Substitutions in a minibinder against an alpha/beta hydrolase fold protein

The target is an alpha/beta hydrolase fold-3 domain-containing protein from Pseudomonadota.

Target sequence: MLATDWPAYDATLPKNLVRAAYAISGLFDLEPLVGTSVNKALGLDRAAARSASPLFWKAPAGATLDAVVGGNESSEYHRQSRTIVDVWGKAGVATQFDVVTDANHFTAIAPLADPGSAMVARLTQLRQI

Starting binder sequence: QNRIVVVQNQFPDPDADDFFDDDDDEFAFVEAVVFDDDDNLTITLILGGFRYTLVIDEDGNALRATKRRV

This is the structural model for those sequences.
């Protein structure tokens, strides 16, 4: 029950509130994964999957979400990012969807190794929000 | 303090190439994305057998960019 009281406690304390999230190859709706082999590592039933799915949380109006996927990643990863960008965007989150051209699930992070990349530039911009 | 959270999904993409041989030791993951008290952004990641470290100042200049074999 400790988790249910934290938002009320945090209303007045200095803390590390998330203002911006930069999600690379993110999953935001876990229910479709329950019946897949990925769930062997996760161990979720449908109720736990829904509870852990940001798509169904109260959208954090005023925050920023960048959802990023590699161009060669599966259609489900693309669908996941496009869906939360649309849903949270309509609920007042500043959302952005980006594709890393020619990247697969592993190489989607590769631009972070390049200080001149658009990905590093975007993280620098997000620091100032 | 306001924070930026970088989230990387490290679970396999079931439609991806033959990466299952390496799924117990992922060689592509973000170790850290941290803003320090001087507003420097530190990024550390493992990719392709190397550890990359970037330190970016508040103006976006790269103060450090290193690549070291893991």
């Amino acid at each position: 029950m400790l988790a249910t009281d934290w938002p009320a406690y945090d209303a007045t304390l200095p803390k590390n509130l998330v203002r911006a999230a930069y999600a690379i190859s993110g999953l935001f709706d876990l229910e479709p994964l329950v019946g897949t082999s990925v769930n062997k590592a996760l161990g979720l039933d449908r109720a736990a999957a829904r509870s852990a799915s940001p798509l169904f949380w109260k959208a954090p109006a005023g925050a920023t979400l960048d959802a990023v996927v590699g161009g060669n990643e599966s259609s489900e990863y693309h669908r996941q990012s496009r869906t939360i960008v649309d849903v949270w965007g309509k609920a007042g989150v500043a959302t952005q969807f980006d594709v890393v051209t020619d990247a697969n699930h592993f190489t989607a992070i590769a631009p972070l190794a390049d200080p001149g990349s658009a990905m590093v530039a975007r993280l620098t911009q997000l620091r100032q929000i | 303090q306001n924070r930026i959270v970088v989230v990387q999904n490290q679970f396999p993409d079931p439609d991806a190439d033959d990466f299952f041989d390496d799924d117990d030791d992922e060689f592509a993951f973000v170790e850290a994305v941290v803003f320090d008290d001087d507003d420097n952004l530190t990024i550390t990641l493992i990719l392709g057998g190397f550890r990359y470290t970037l330190v970016i100042d508040e103006d976006g200049n790269a103060l450090r960019a290193t690549k070291r074999r893991v």

All structures and outcomes here come from computational predictions of the complex, and none is measured in an experiment.

Mutant 1. Q: Binder Asn9 hydrogen-bonds to target Ile24, Ser25, Tyr77 and His105, while binder Tyr52 and Ala62 touch target Ala113 and Pro115, respectively. What does Asn9His/Tyr52Leu/Ala62Met do? A: Predicted affinity is lower, so the starting design stays. The mutant cannot be placed reliably on the target, leaving no contacts to explain the loss.

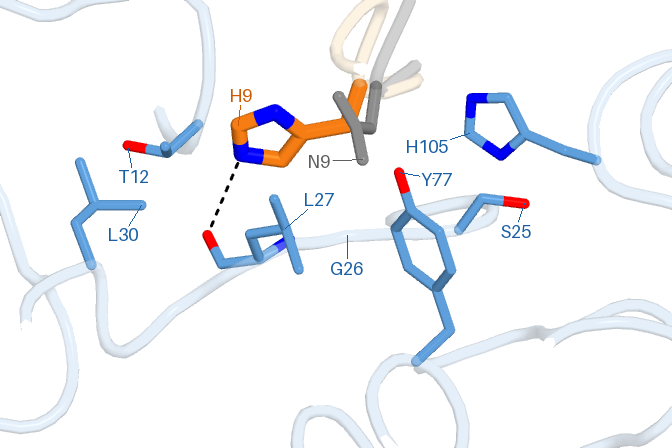
Asn9His is shown with the old side chain gray, the new one orange and target residues, including Ser25, Tyr77 and His105, blue. Each close-up shows one of several predicted models, with close polar atoms joined by dashes; the text counts only contacts that most of the models share.

Mutant 2. Q: Leu54, in the binder's fourth strand, rests against target Ala113 and Pro115. How does Leu54Asn fare? A: The modelled interface improves, making this the best design so far. Asn54 keeps the Pro115 contact and hydrogen-bonds to the backbone of target Leu112 and Ala113. Its amide probably satisfies backbone groups that leucine could only cover.

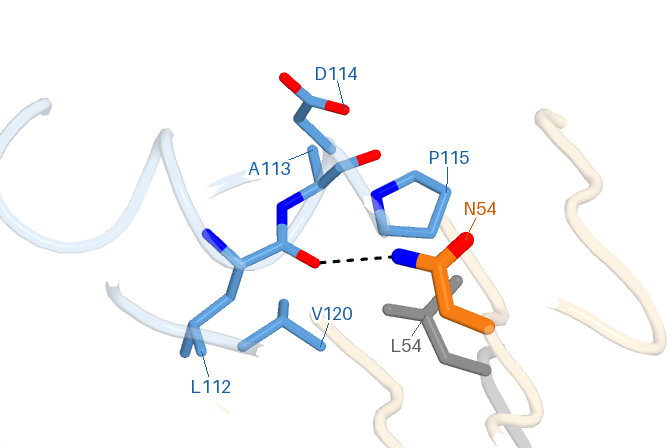
Leu54Asn is shown with target Leu112, Ala113 and Pro115.

Mutant 3. Q: Binder Phe20, Phe35 and Tyr52 touch target Phe106, Arg127 and Ala113, respectively, while binder Phe27 has no lasting partner. What follows from Phe20Ile/Phe27Asp/Phe35Arg/Tyr52Ser? A: The mutant is predicted to bind far more weakly and is dropped. Ile20 still meets Phe106, but Arg35 trades packing for a hydrogen bond to the Arg127 backbone, and Ser52 hardly reaches Ala113. Lost aromatic packing is a plausible cause, though no substitution is isolated.

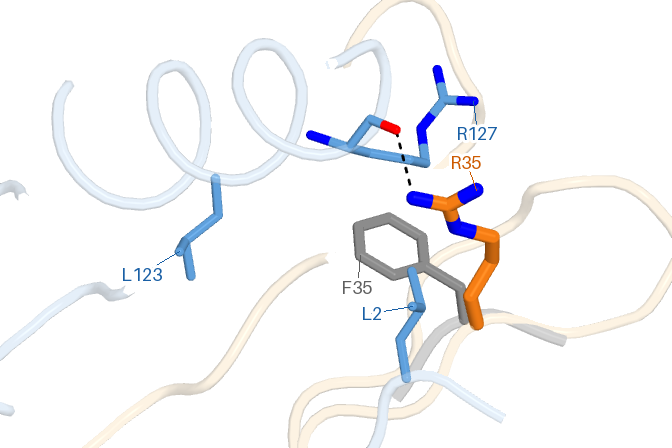
Phe35Arg is shown with target Leu2, Leu123 and Arg127.

Mutant 4. Q: Val5, in the binder's first strand, touches target Pro14 and pairs backbone to backbone with target Ala20 and Tyr22. What is the effect of Val5Arg? A: Predicted affinity is about the same, and the substitution is not kept. Arg5 makes the same contacts, probably because strand pairing depends on main-chain atoms common to both residues.

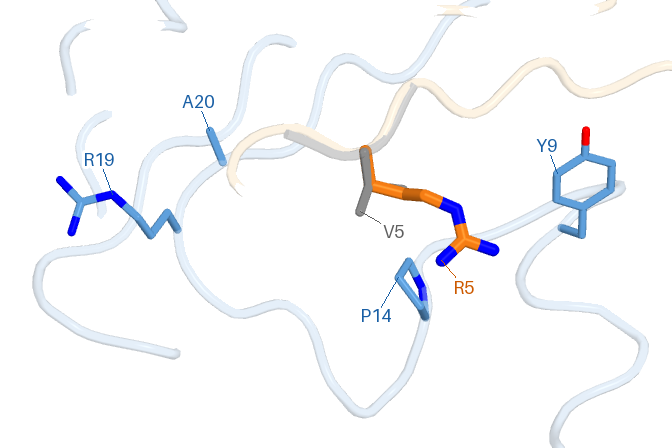
Val5Arg is shown with target Pro14, Arg19 and Ala20.

Mutant 5. Q: Ile56, in the binder's fourth strand, lies against target Pro115 and Val120. What does Ile56Leu do? A: The modelled interface is essentially as good as before, and mutant 2 remains the best design so far. Leu56 touches the same residues, suggesting that this nonpolar patch accepts either isomer.

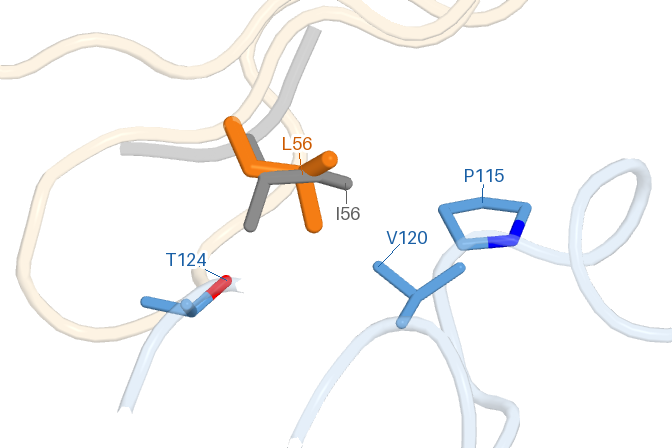
Ile56Leu is shown with target Pro115, Val120 and Thr124.

Mutant 6. Q: Binder Phe11 contacts target Ala11, Ala41 and Leu42, and its backbone bonds to target Tyr77 and His105. Binder Asp13 and Glu58 hydrogen-bond to target Ser74 and Arg127, respectively, and binder Tyr52 touches target Ala113. How does Phe11Ile/Asp13Tyr/Tyr52Leu/Glu58Asp fare? A: It is predicted to destabilize the complex greatly and is discarded. Ile11 touches target Val38 and Leu42, and Tyr13 reaches target Leu33, Glu76 and Tyr77, but Leu52 only grazes Ala113. These positions also lose their hydrogen bonds to His105, Ser74 and Arg127, which may cost more than the new packing returns.

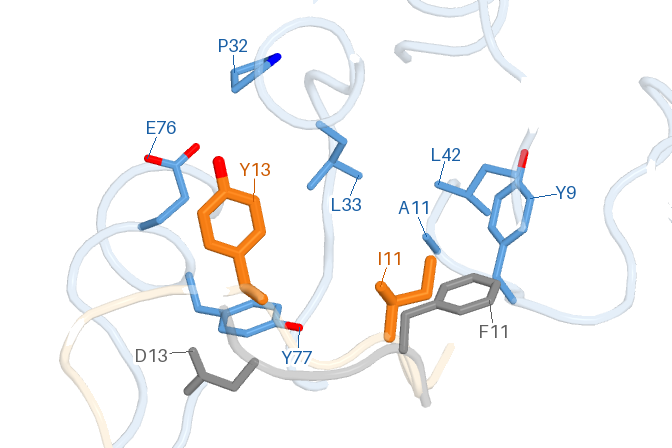
Phe11Ile and Asp13Tyr are shown with target Leu33, Leu42, Glu76 and Tyr77.

Mutant 7. Q: Leu45, in the binder's third strand, sits against Ile109, Leu112 and Ala113 of a target helix. What happens with Leu45Ala? A: The substitution is predicted to impair binding, so leucine stays. Ala45 only brushes Ile109 and Leu112, and its methyl group is probably too short to fill this hydrophobic site.

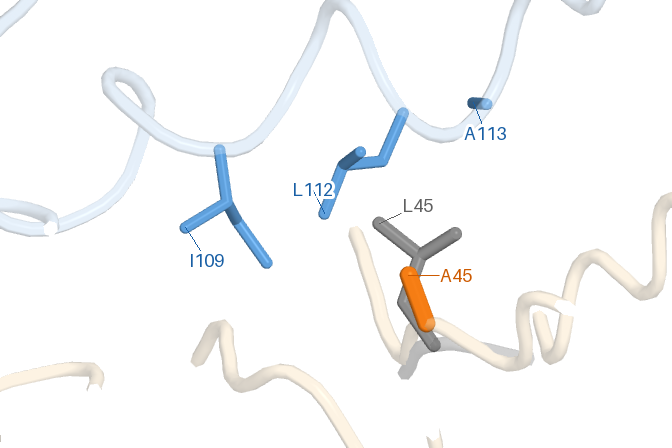
Leu45Ala is shown with target Ile109, Leu112 and Ala113.

Mutant 8. Q: Binder loop residue Phe11 touches target Ala11, Ala41 and Leu42. What does Phe11Leu do? A: Predicted affinity hardly moves, and phenylalanine is retained. Leu11 exchanges Ala41 for target Val38 and preserves the backbone hydrogen bonds to target Tyr77 and His105. An aromatic ring therefore seems optional here.

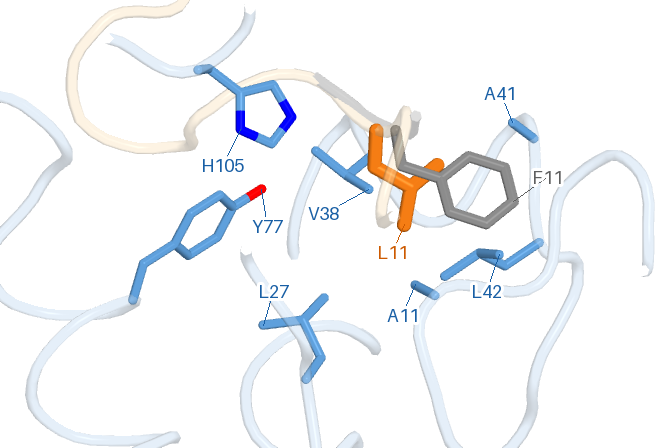
Phe11Leu is shown with target Ala11, Val38, Ala41 and Leu42.

Mutant 9. Q: Binder Asn9 hydrogen-bonds to target Ile24, Ser25, Tyr77 and His105, while Asp18, in the same binder loop, has no regular contact. Binder Ala28 and Ala62 touch target Phe106 and Pro115, respectively. What comes of Asn9Pro/Asp18Pro/Ala28Gly/Ala62Val? A: The mutant is predicted to bind more tightly and becomes the best design so far. The binder shifts, and Pro9 gives up those hydrogen bonds while nestling against target Ala11, Ser25, Gly26, Leu27 and His105. Pro18 gains target Leu33, Thr36 and Val38, Gly28 only skims the target, and Val62 keeps Pro115. Binder Asp17 now bonds to Tyr77. The prolines may stiffen the loop in a shape that packs well, but no single substitution can be credited.

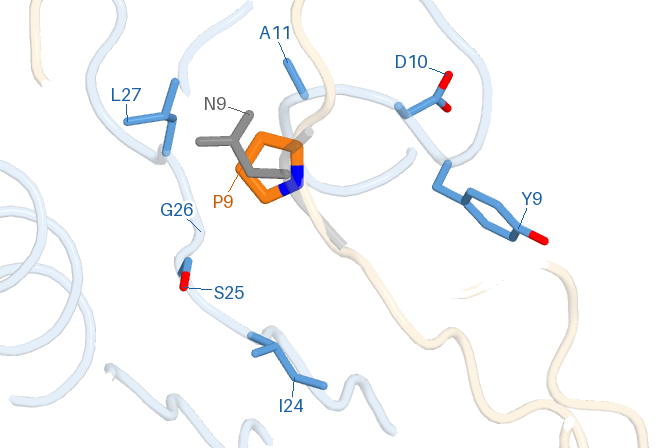
Asn9Pro is shown with target Ala11, Ser25, Gly26 and Leu27.

Mutant 10. Q: Binder Pro9 lies along target Ser25 to Leu27, and binder Phe19 sits among target Leu27, Pro32, Leu33, Glu76 and Tyr77. Binder Phe27 and Val30 touch target Phe106 and Ile109, respectively. How does Pro9Glu/Phe19Met/Phe27Leu/Val30Gly compare? A: The modelled interface deteriorates, and the set is dropped. The binder repositions and Glu9 makes backbone hydrogen bonds to target Ile24 and His105, but Met19 and Leu27 find no lasting partners and Gly30 scarcely meets Ile109. The lost hydrophobic packing probably outweighs the new bonds.

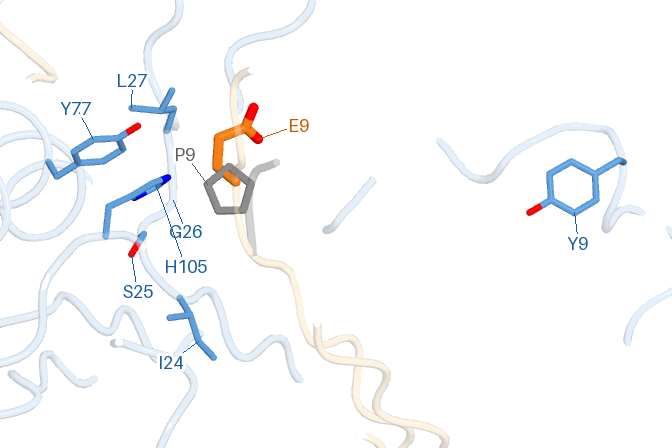
Pro9Glu is shown with target Ile24, Ser25, Leu27 and His105.

Mutant 11. Q: Ala32, in the binder's second strand, has no consistent target contact. What does Ala32Gly do? A: Predicted binding is about unchanged, and alanine stays. Gly32 does not engage the target either, so the missing methyl group presumably matters little to the interface.

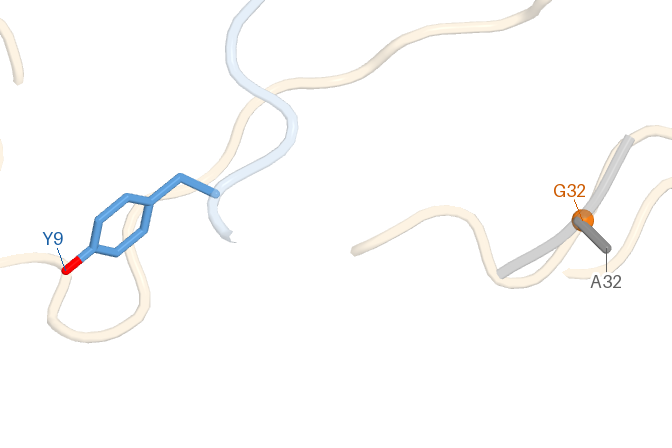
Ala32Gly is shown with target Tyr9.

Mutant 12. Q: Binder Val5 pairs with target Ala20 and Tyr22, binder loop residue Asp24 grazes target Asn104, and binder Ile56 touches target Val120. What is the result of Val5Arg/Asp24Ala/Ile56Leu? A: The set is predicted to stabilize the complex and is carried forward. Arg5 and Leu56 keep the existing contacts, while Ala24 settles against target Phe106. Replacing a carboxylate with a methyl group beside that ring is the likeliest benefit, since the other two substitutions are neutral alone. Those tests use an earlier design, however, so the credit is uncertain.

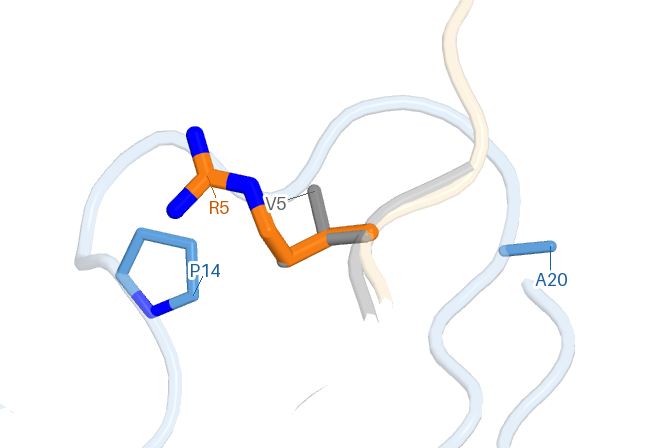
Val5Arg is shown with target Pro14 and Ala20.

Mutant 13. Q: Binder Pro9 now touches target Ile24, Ser25 and Ile109. In the binder's strands, Phe29 brushes target Ile109 and Leu47 meets target Ala110. What does Pro9Asn/Phe29Pro/Leu47Ala do? A: Predicted affinity is lower, so mutant 12 remains the best design so far. Asn9 recovers its original hydrogen bonds and Pro29 contacts target Thr107, Ile109 and Ala110, but Ala47 loses touch. That gap, a looser loop or a proline disturbing the strand could each contribute.

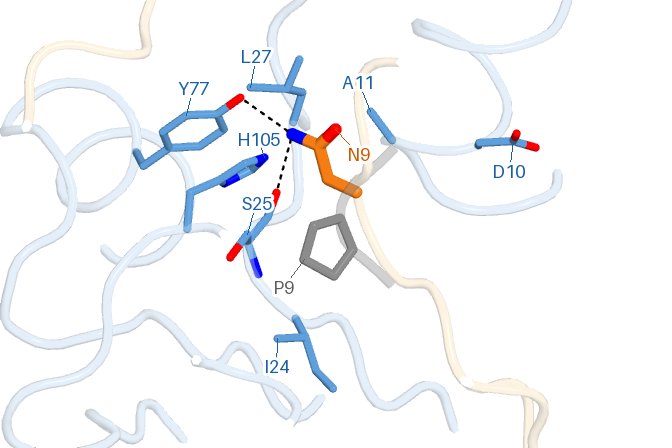
Pro9Asn is shown with target Ile24, Ser25, Tyr77 and His105.

Mutant 14. Q: Binder Phe19 occupies the site around target Leu33 and Tyr77, binder Leu47 touches target Ala110, and binder Asn54 bonds to target Leu112 and Ala113. How does Phe19Tyr/Leu47Pro/Asn54His fare? A: It is predicted to impair binding severely and is rejected. No dependable arrangement of the complex emerges, so contacts cannot explain the result. Proline lacks a backbone NH and might disrupt the binder's third strand, but the other substitutions could also be responsible.

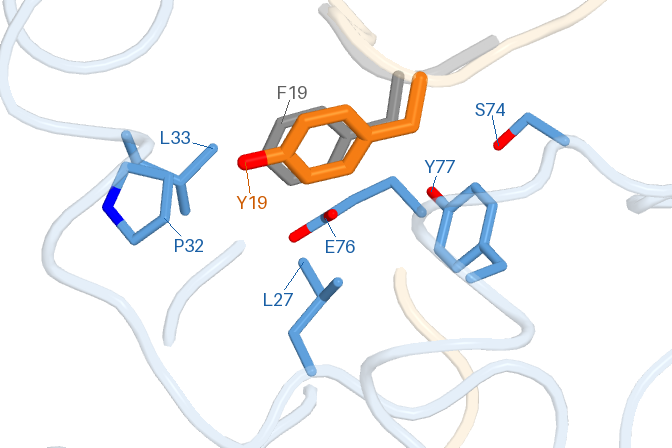
Phe19Tyr is shown with target Leu27, Pro32, Leu33 and Tyr77.

Mutant 15. Q: Ile4, in the binder's first strand, leans on target Leu126 and Arg127. What happens with Ile4Leu? A: Predicted affinity is higher, and the substitution is kept. Leu4 contacts target Ala20, Ala21, Leu123 and Leu126. Branching farther from the backbone probably lets it fit better between the target's strand and helix.

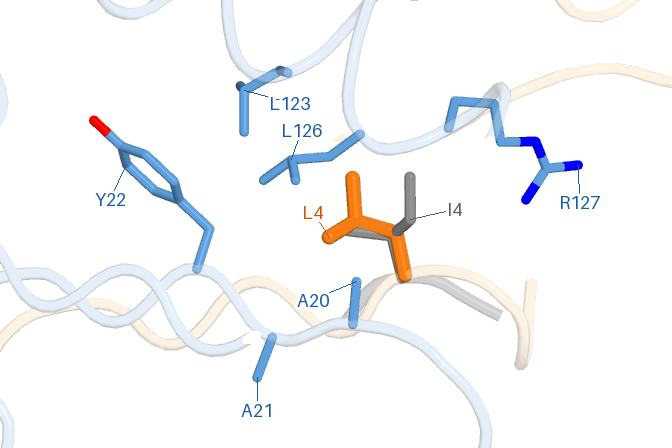
Ile4Leu is shown with target Ala20, Ala21, Leu123 and Leu126.

Mutant 16. Q: Binder Val6 grazes target Tyr22 and Leu123, and binder Val7 pairs with the backbone of target Tyr22 and Ile24. Binder Pro12 brushes target Phe106, while binder Phe20 lies against target His105 and Phe106. What does Val6Glu/Val7Ile/Pro12Leu/Phe20Glu do? A: The modelled interface deteriorates sharply, and the set is dropped. The binder moves, Glu6 has no stable contact, and binder Ile7 and Arg3 lose their backbone pairing. Leu12 reaches target Leu42, and Glu20 bonds to target Ser74 but lies near the negative charge of target Glu73. Broken strand pairing and charge repulsion are plausible causes, though the substitutions' effects cannot be separated.

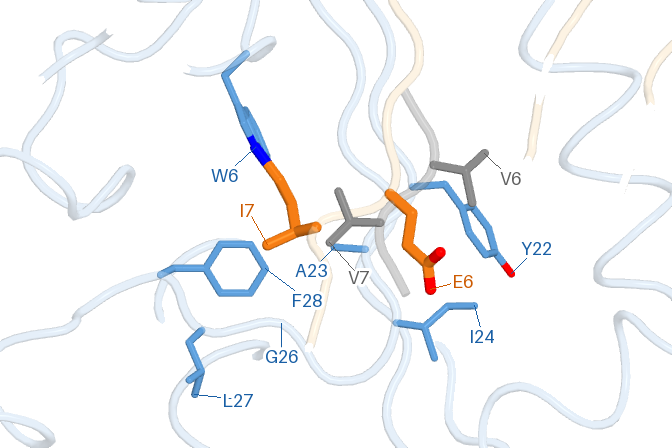
Val7Ile and Val6Glu are shown with target Tyr22, Ala23 and Ile24.

The best design overall is mutant 15, which carries Ile4Leu/Val5Arg/Asn9Pro/Asp18Pro/Asp24Ala/Ala28Gly/Leu54Asn/Ile56Leu/Ala62Val. Its interface is modelled with confidence, and it is predicted to bind far more tightly than the starting design.

Final binder sequence: QNRLRVVQPQFPDPDADPFFDDDADEFGFVEAVVFDDDDNLTITLILGGFRYTNVLDEDGNVLRATKRRV

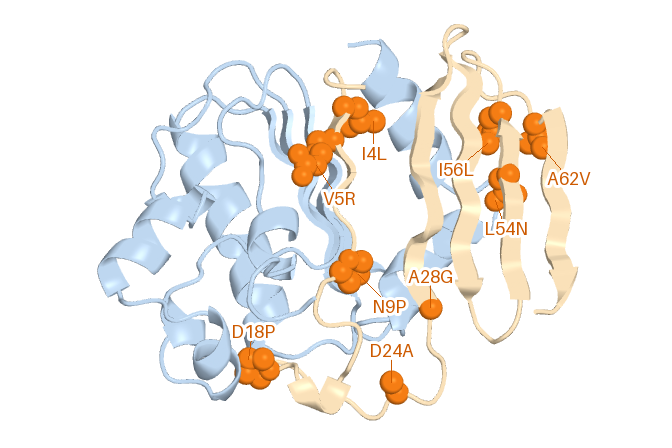
The final complex is shown with the target pale blue, the binder pale orange and the side chains that differ from the start as orange spheres.

The predictions favor a binder whose positions 3, 5 and 7 pair backbone to backbone with target Ala20, Tyr22 and Ile24, with leucine at binder position 4 reaching target Leu123 and Leu126. They also favor nonpolar cover of target Ile109 to Ala113, supplied by binder Val30, Leu45, Leu47 and Tyr52, with the clearest evidence for Leu45. Beside that patch, asparagine at binder position 54 is preferred to leucine, apparently because it bonds to the target backbone.

In the binder's long loop, the favored combination has prolines at 9 and 18, phenylalanine at 19 against target Leu33 and Tyr77, and nonpolar residues at 20, 24 and 27 around target Phe106, although this evidence comes from grouped substitutions. Binder position 5 accepts valine or arginine, 11 phenylalanine or leucine, and 56 isoleucine or leucine. The predictions argue against shrinking the hydrophobic side chains that face the target's Ile109 to Ala113 patch and, less certainly, against removing contacting aromatics, putting proline in the binder's strands or placing an acidic side chain near target Glu73.